# Shaping a minibinder against DinB

The starting design was a helical minibinder of 82 residues, set against the damage-inducible protein DinB from Bacillaceae.

Target sequence: MDQQFTKIYDYHVWANKRVFAKLKEVPEQLLQKEIQSVFPTILDAVGHTYRVDVVWLNVMMGKSFDEIVALMGGVTEKIKTMNLADFENAYQSLANQYEEFFSSLGYKDQPVVTEHPQFGKLESTVSELVQHVSNHGTYHRGNITAMLRQLGYSGASTDYIFYLFEKQKEEAR

Starting binder: MRSSRSPLAYFDYLYGIFMPDLVDDLRAIARRRRITREDLAEAFLDRGLPPLDVDSPEIREVLAEMNALAREERRRRRRRRR

Structure prediction before any mutation:
Amino acid sequence: MDQQFTKIYDYHVWANKRVFAKLKEVPEQLLQKEIQSVFPTILDAVGHTYRVDVVWLNVMMGKSFDEIVALMGGVTEKIKTMNLADFENAYQSLANQYEEFFSSLGYKDQPVVTEHPQFGKLESTVSELVQHVSNHGTYHRGNITAMLRQLGYSGASTDYIFYLFEKQKEEAR
Amino acid sequence: MRSSRSPLAYFDYLYGIFMPDLVDDLRAIARRRRITREDLAEAFLDRGLPPLDVDSPEIREVLAEMNALAREERRRRRRRRR
């Protein structure tokens, strides 16, 4: 049973792949160069988005706040030593985990309840949290585009409408 | 929760994992100027988050720690430009 959230997540993966393709055109030392932006470097922005995607998968899977904080300690340490190729592999591995999770649900839009020690309980769904992941990704892909322009490079073309045109052509074949 | 960490570390524990954009925005303010209780209150209000007690001793220490780190960073930048 197909759900709109699987299409939204597929877009998120597609858009990230286009960003990685663009970032591979940039010398690696420039991806670590400090820029006057929300993030100190492009790799910081990439790492931030990866961490957020890991968090929300584990929320969808029913992990508690403390379980997620403990898990993310290790993720945050690993990110400090990761280069672009490491991030690309990590993003792909994470996308596979998202798909395995969706498959385990039979692609149903499962209720998700999570509790934050300070903000309290949030009652949500897998589809709402996937929307958050994709929206957050789009926001920071925009930041990365701006950082690339400051370095003299163009950004990746990641508008959702281009994803839709591409998928329509694939289905017509 | 580990009680031996600084107030800023505890703040990062509560908000940094789930609300990293909030923490990053606050740090961006601190890099440019002294961050205040009003800045923190505004950041929470603008996001529709439950209000903080910005007058609490813990929050005062968080702000002091943020401002001290940012002040040292600004001094380092000035020395490097020479």

The binder engaged mainly through its first two helices and the loop between them. Its F18 sat in a hydrophobic patch formed by target V55, W56, V59, F65 and I68, while its D21 hydrogen-bonded to target H48, H136 and H140. Binder Y15, M19, F44, L49 and P50 gathered around target F119.

All structures and changes in binding came from computation, and none was measured. Each round made replacements in the parent sequence, the best binder up to that point.

## The first helix and the turn into the second

Round 1 modeled P20V, and the predicted complex was destabilized. P20 had rested against target H48, whereas the valine variant could not be placed reliably. Proline restricts the backbone and suits the start of a helix, so it may have helped position neighboring D21.

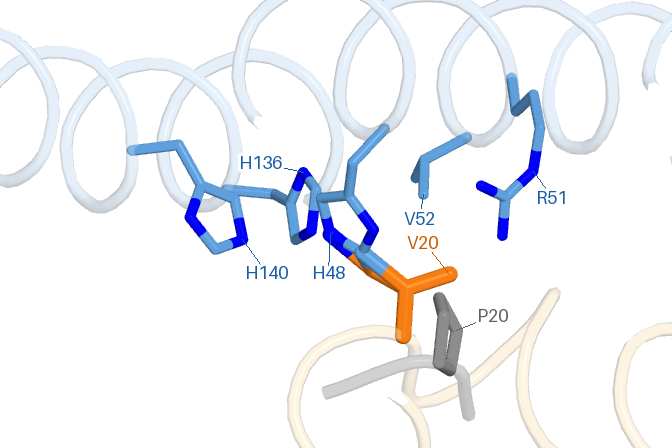
P20V near target H48, R51, V52, H136 and H140, with the old side chain gray, the new one orange and target residues blue. Dashes in these pictures mark polar contacts in a single prediction; some don't hold up in repeat predictions, and the text doesn't count them.

Round 2 combined Y13R and M19F, and predicted binding went up. Y13 had touched target F65 and V69 and hydrogen-bonded to D66; arginine kept only V69. F19 met target F119 as methionine had, now pairing aromatic rings. Binder I17 also gained target V55 and F65, while F18 lost I68. Neither replacement could be credited separately, and both entered the parent sequence.

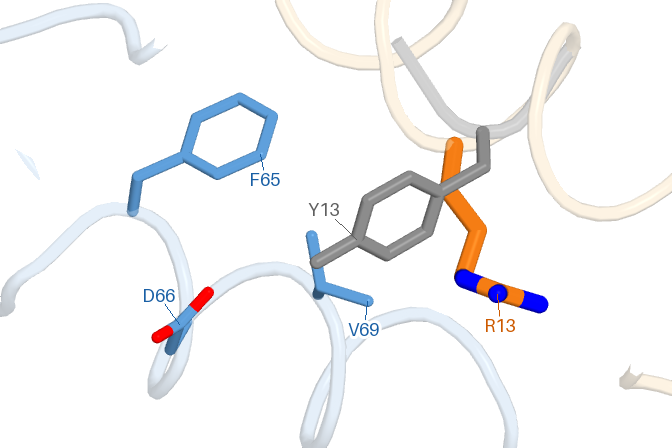
Y13R beside target F65, D66 and V69.

In round 3, Y15R, F18Y and F44M together likely made a far looser binder, with no dependable placement. Y15 had lain against target Q118 and F119, F18 had occupied the hydrophobic patch, and F44 had grazed F119. Burying a tyrosine hydroxyl in that patch could be costly, as could losing aromatic rings near F119, but the causes were not separated.

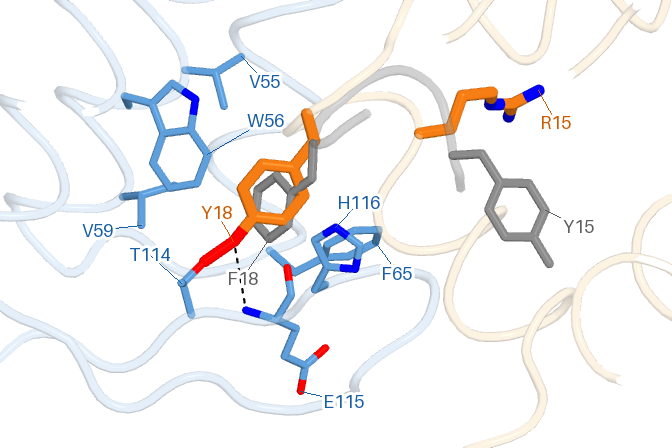
F18Y and Y15R with target V55, W56, V59, F65, T114, E115 and H116.

## The face of the second helix

Round 4's variant, D24V, behaved in the model as an improved binder. Aspartate had hydrogen-bonded to target H48; valine nestled against both H48 and F39. Binder A28 also reached target V38, F18 reached T114, and R31 hydrogen-bonded to the backbone of target S37. Nonpolar contact apparently suited this ring-lined spot better than a charged group. V24 was carried forward.

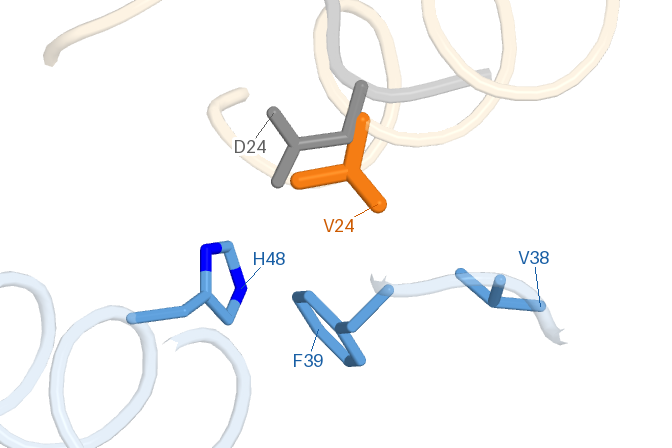
D24V among target V38, F39 and H48.

## The scaffold behind the interface

When R37K, E58F and V62A were modeled in round 5, the complex was stabilized. None of these positions touched the target consistently, before or after. Binder Y15 gained packing and a hydrogen bond with target Q118, while L14 lost P117. The benefit may have been indirect, through how the helices settled. All three joined the parent sequence.

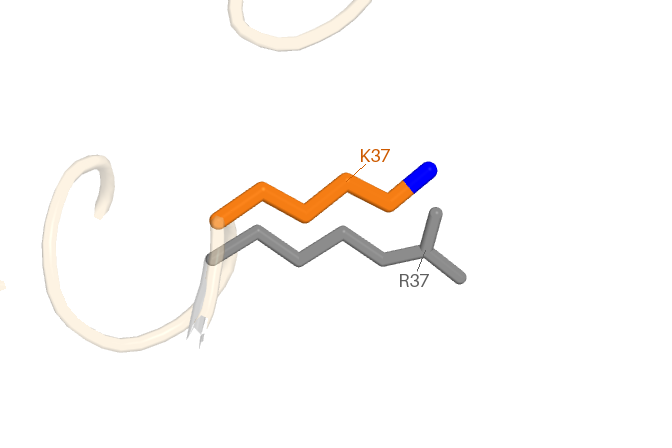
R37K, with no target residue close enough to draw.

With R34E in round 6, predicted binding stayed put. Neither side chain held a target contact, which may explain why reversing the charge mattered so little. Binder I17 slipped off target V69, and R34 was retained.

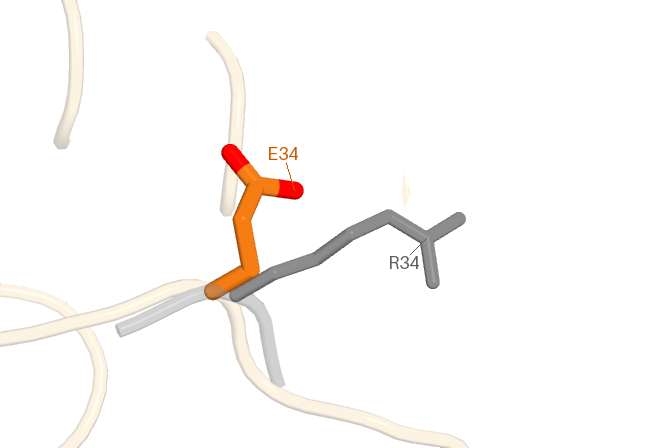
R34E, with no target residue within drawing range.

Round 7's I35L likely left the binder neither tighter nor looser. Both hydrophobic residues lacked lasting target contacts, and binder I17 again lost target V69. The parent sequence was unchanged.

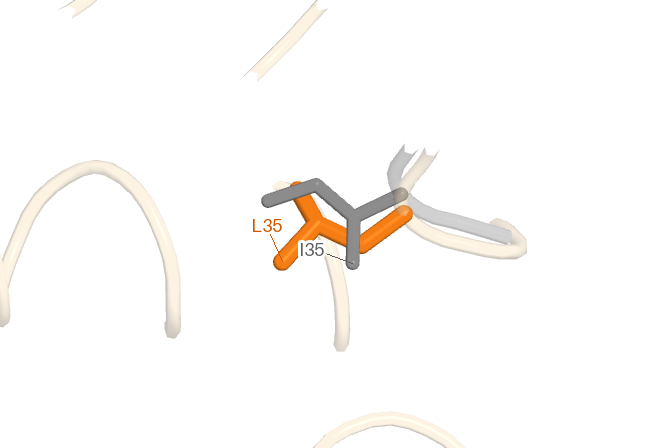
I35L, shown without any nearby target residue.

## The histidine cluster and the hydrophobic patch

Round 8's variant, carrying F19I, P20E and D21E, behaved as a severely compromised binder in the model and found no reliable position. F19 had contacted target F119, P20 had met H48 and V52, and D21 had bonded to the histidine cluster. Glutamate keeps aspartate's charge but reaches farther, possibly spoiling that geometry. Losing the proline or the aromatic ring could also have contributed.

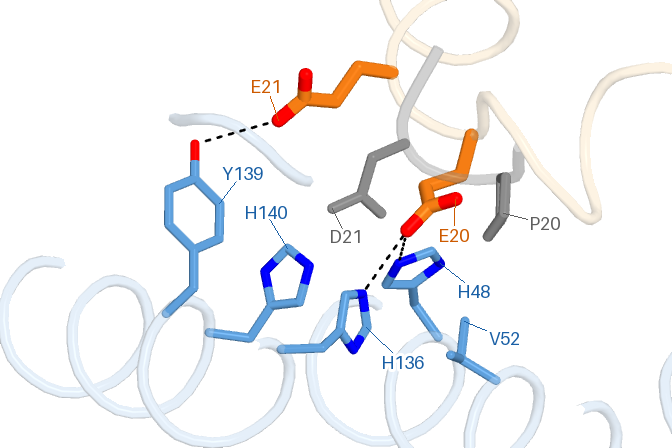
P20E and D21E near target H48, V52, H136, Y139 and H140.

Modeling I17T, V24I and L49I in round 9 destabilized the complex. T17 kept target V55, F65 and V69 but lost M72. I24 added target V38 to valine's contacts, I49 stayed on F119, and binder L14 regained P117. Threonine's hydroxyl may have been unwelcome among nonpolar neighbors, though the contacts did not identify a cause.

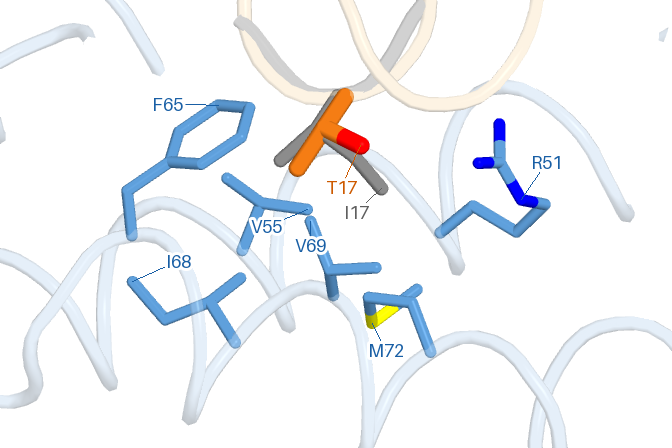
I17T with target R51, V55, F65, I68, V69 and M72.

For I17V alone, in round 10, predicted binding held roughly steady. The shorter side chain kept target V55 and V69 but released F65 and M72, and binder F18 lost W56. Isoleucine's extra reach seemed dispensable, although the parent sequence kept it.

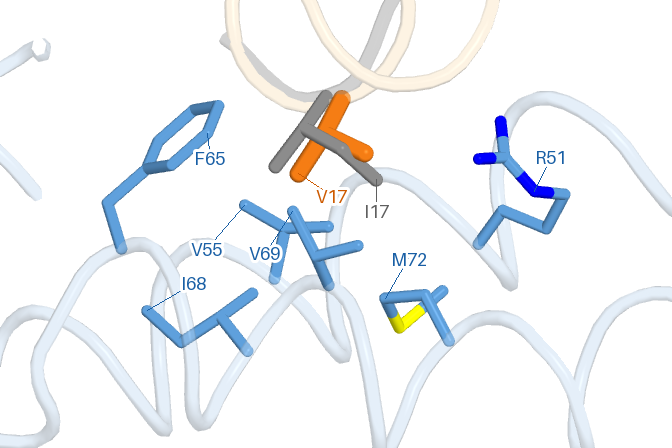
I17V facing target R51, V55, F65, I68, V69 and M72.

Round 11 joined I17V with R32Q and L52P, likely making a tighter binder. V17 again kept only target V55 and V69. Q32 merely brushed target Q36, which arginine had leaned on, and position 52 remained without steady contact. Binder F19 gained target H116. Since I17V alone had been neutral, the gain probably required one or both companions; proline might have stiffened its loop. All three were carried forward.

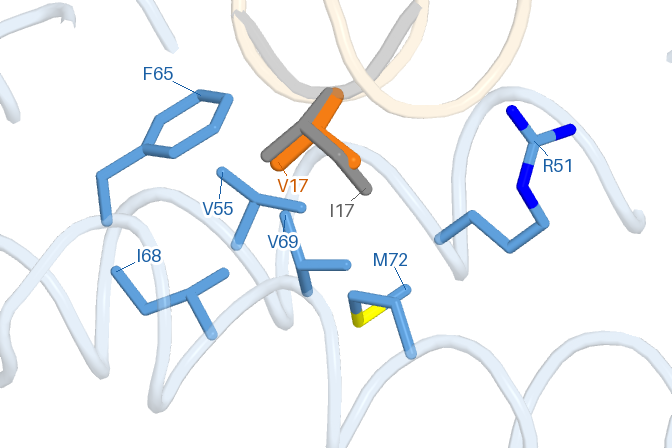
The I17V replacement amid target R51, V55, F65, I68, V69 and M72.

## The loop after the third helix, and the interface margins

Round 12's variant, G48P, behaved computationally as a much poorer binder. Neither residue had a steady target contact, yet binder R13 lost target V69, and Y15 lost its packing and hydrogen bond with Q118. Glycine allows backbone angles that proline cannot adopt, so the replacement may have distorted the loop and shifted the binder.

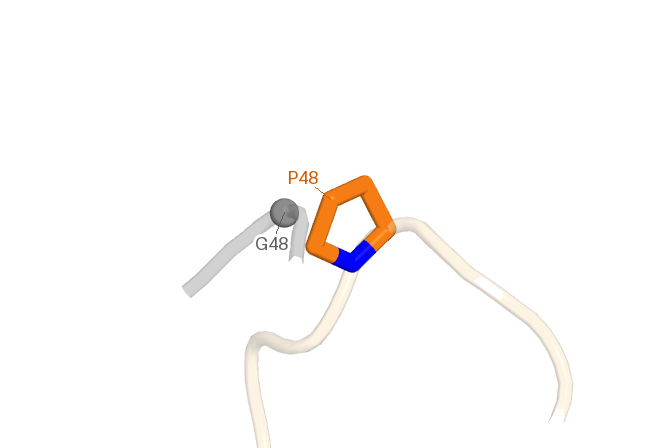
G48P with the old binder laid onto the new pose and no target residue close enough to draw.

When V17I was modeled in round 13, the complex was essentially unaffected. Isoleucine recovered target F65 and M72, while binder F19 lost H116. As in round 10, the two side chains appeared interchangeable, and valine stayed.

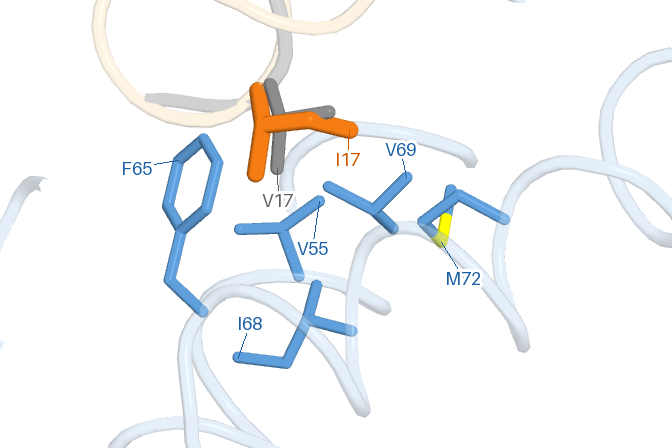
V17I beside target V55, F65, I68, V69 and M72.

Round 14 brought E42Q, L45E and R80A, and predicted binding barely moved. Positions 42 and 45 had no persistent target contact in either form. Alanine removed R80's salt bridge to target E34, suggesting that this pairing added little, unless the other replacements offset its loss. None was kept.

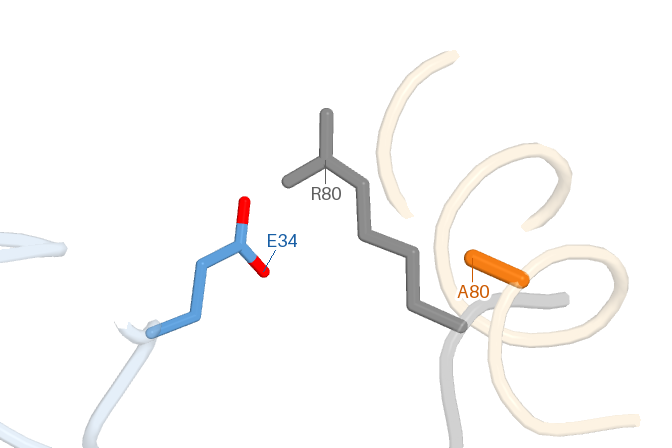
R80A near target E34.

In round 15, L45E and P51A likely left binding about as tight as before. Neither position engaged the target steadily, before or after. Binder F19 lost target H116, again without evident cost, and the parent sequence stood.

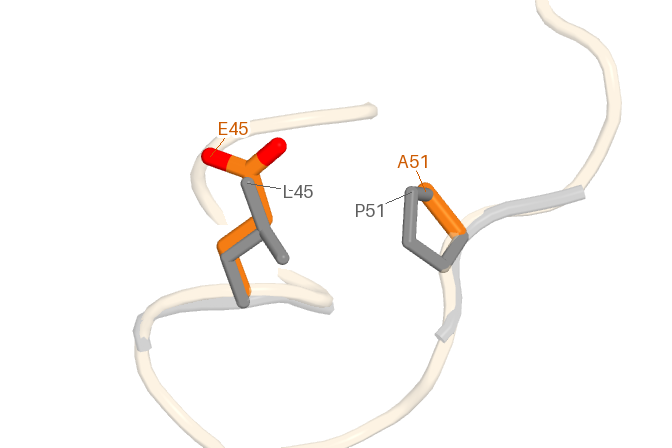
L45E and P51A, with no target residue near enough to draw.

## What DinB wants from a binder

The best design came from round 11. It carried Y13R, I17V, M19F, D24V, R32Q, R37K, L52P, E58F and V62A, and was predicted to bind far better than the start, with a confidently modeled interface.

Final binder: MRSSRSPLAYFDRLYGVFFPDLVVDLRAIARQRRITKEDLAEAFLDRGLPPPDVDSPFIREALAEMNALAREERRRRRRRRR

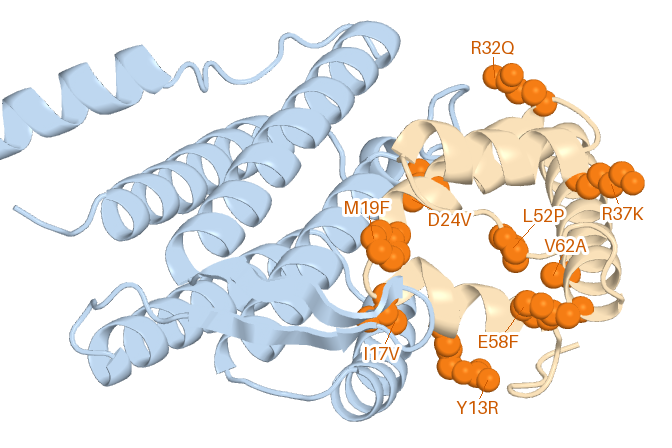
The final complex, with the target pale blue, the binder pale orange and side chains differing from the start as orange spheres.

The predictions favored a largely hydrophobic face around a precise polar anchor. Binder F18 filled the target's V55, W56, V59 and F65 patch, with valine or isoleucine beside it at 17. Aromatic Y15, F19 and F44, together with L49 and P50, surrounded target F119. Binder P20 and D21 met the histidine cluster, with aspartate supplying the hydrogen bonds. Position 24 preferred valine to aspartate against target F39 and H48, and binder A28 and R31 extended the interface along that target loop.

The predictions argued most directly against valine at binder position 20 and proline at 48. Added polarity at 17 or 18, loss of the rings around target F119, and a longer acid at 21 also looked risky, though these were tested only in combinations. Binder positions 34, 35, 45 and 51 appeared tolerant, but the glycine at 48 suggested that a residue can matter without touching the target.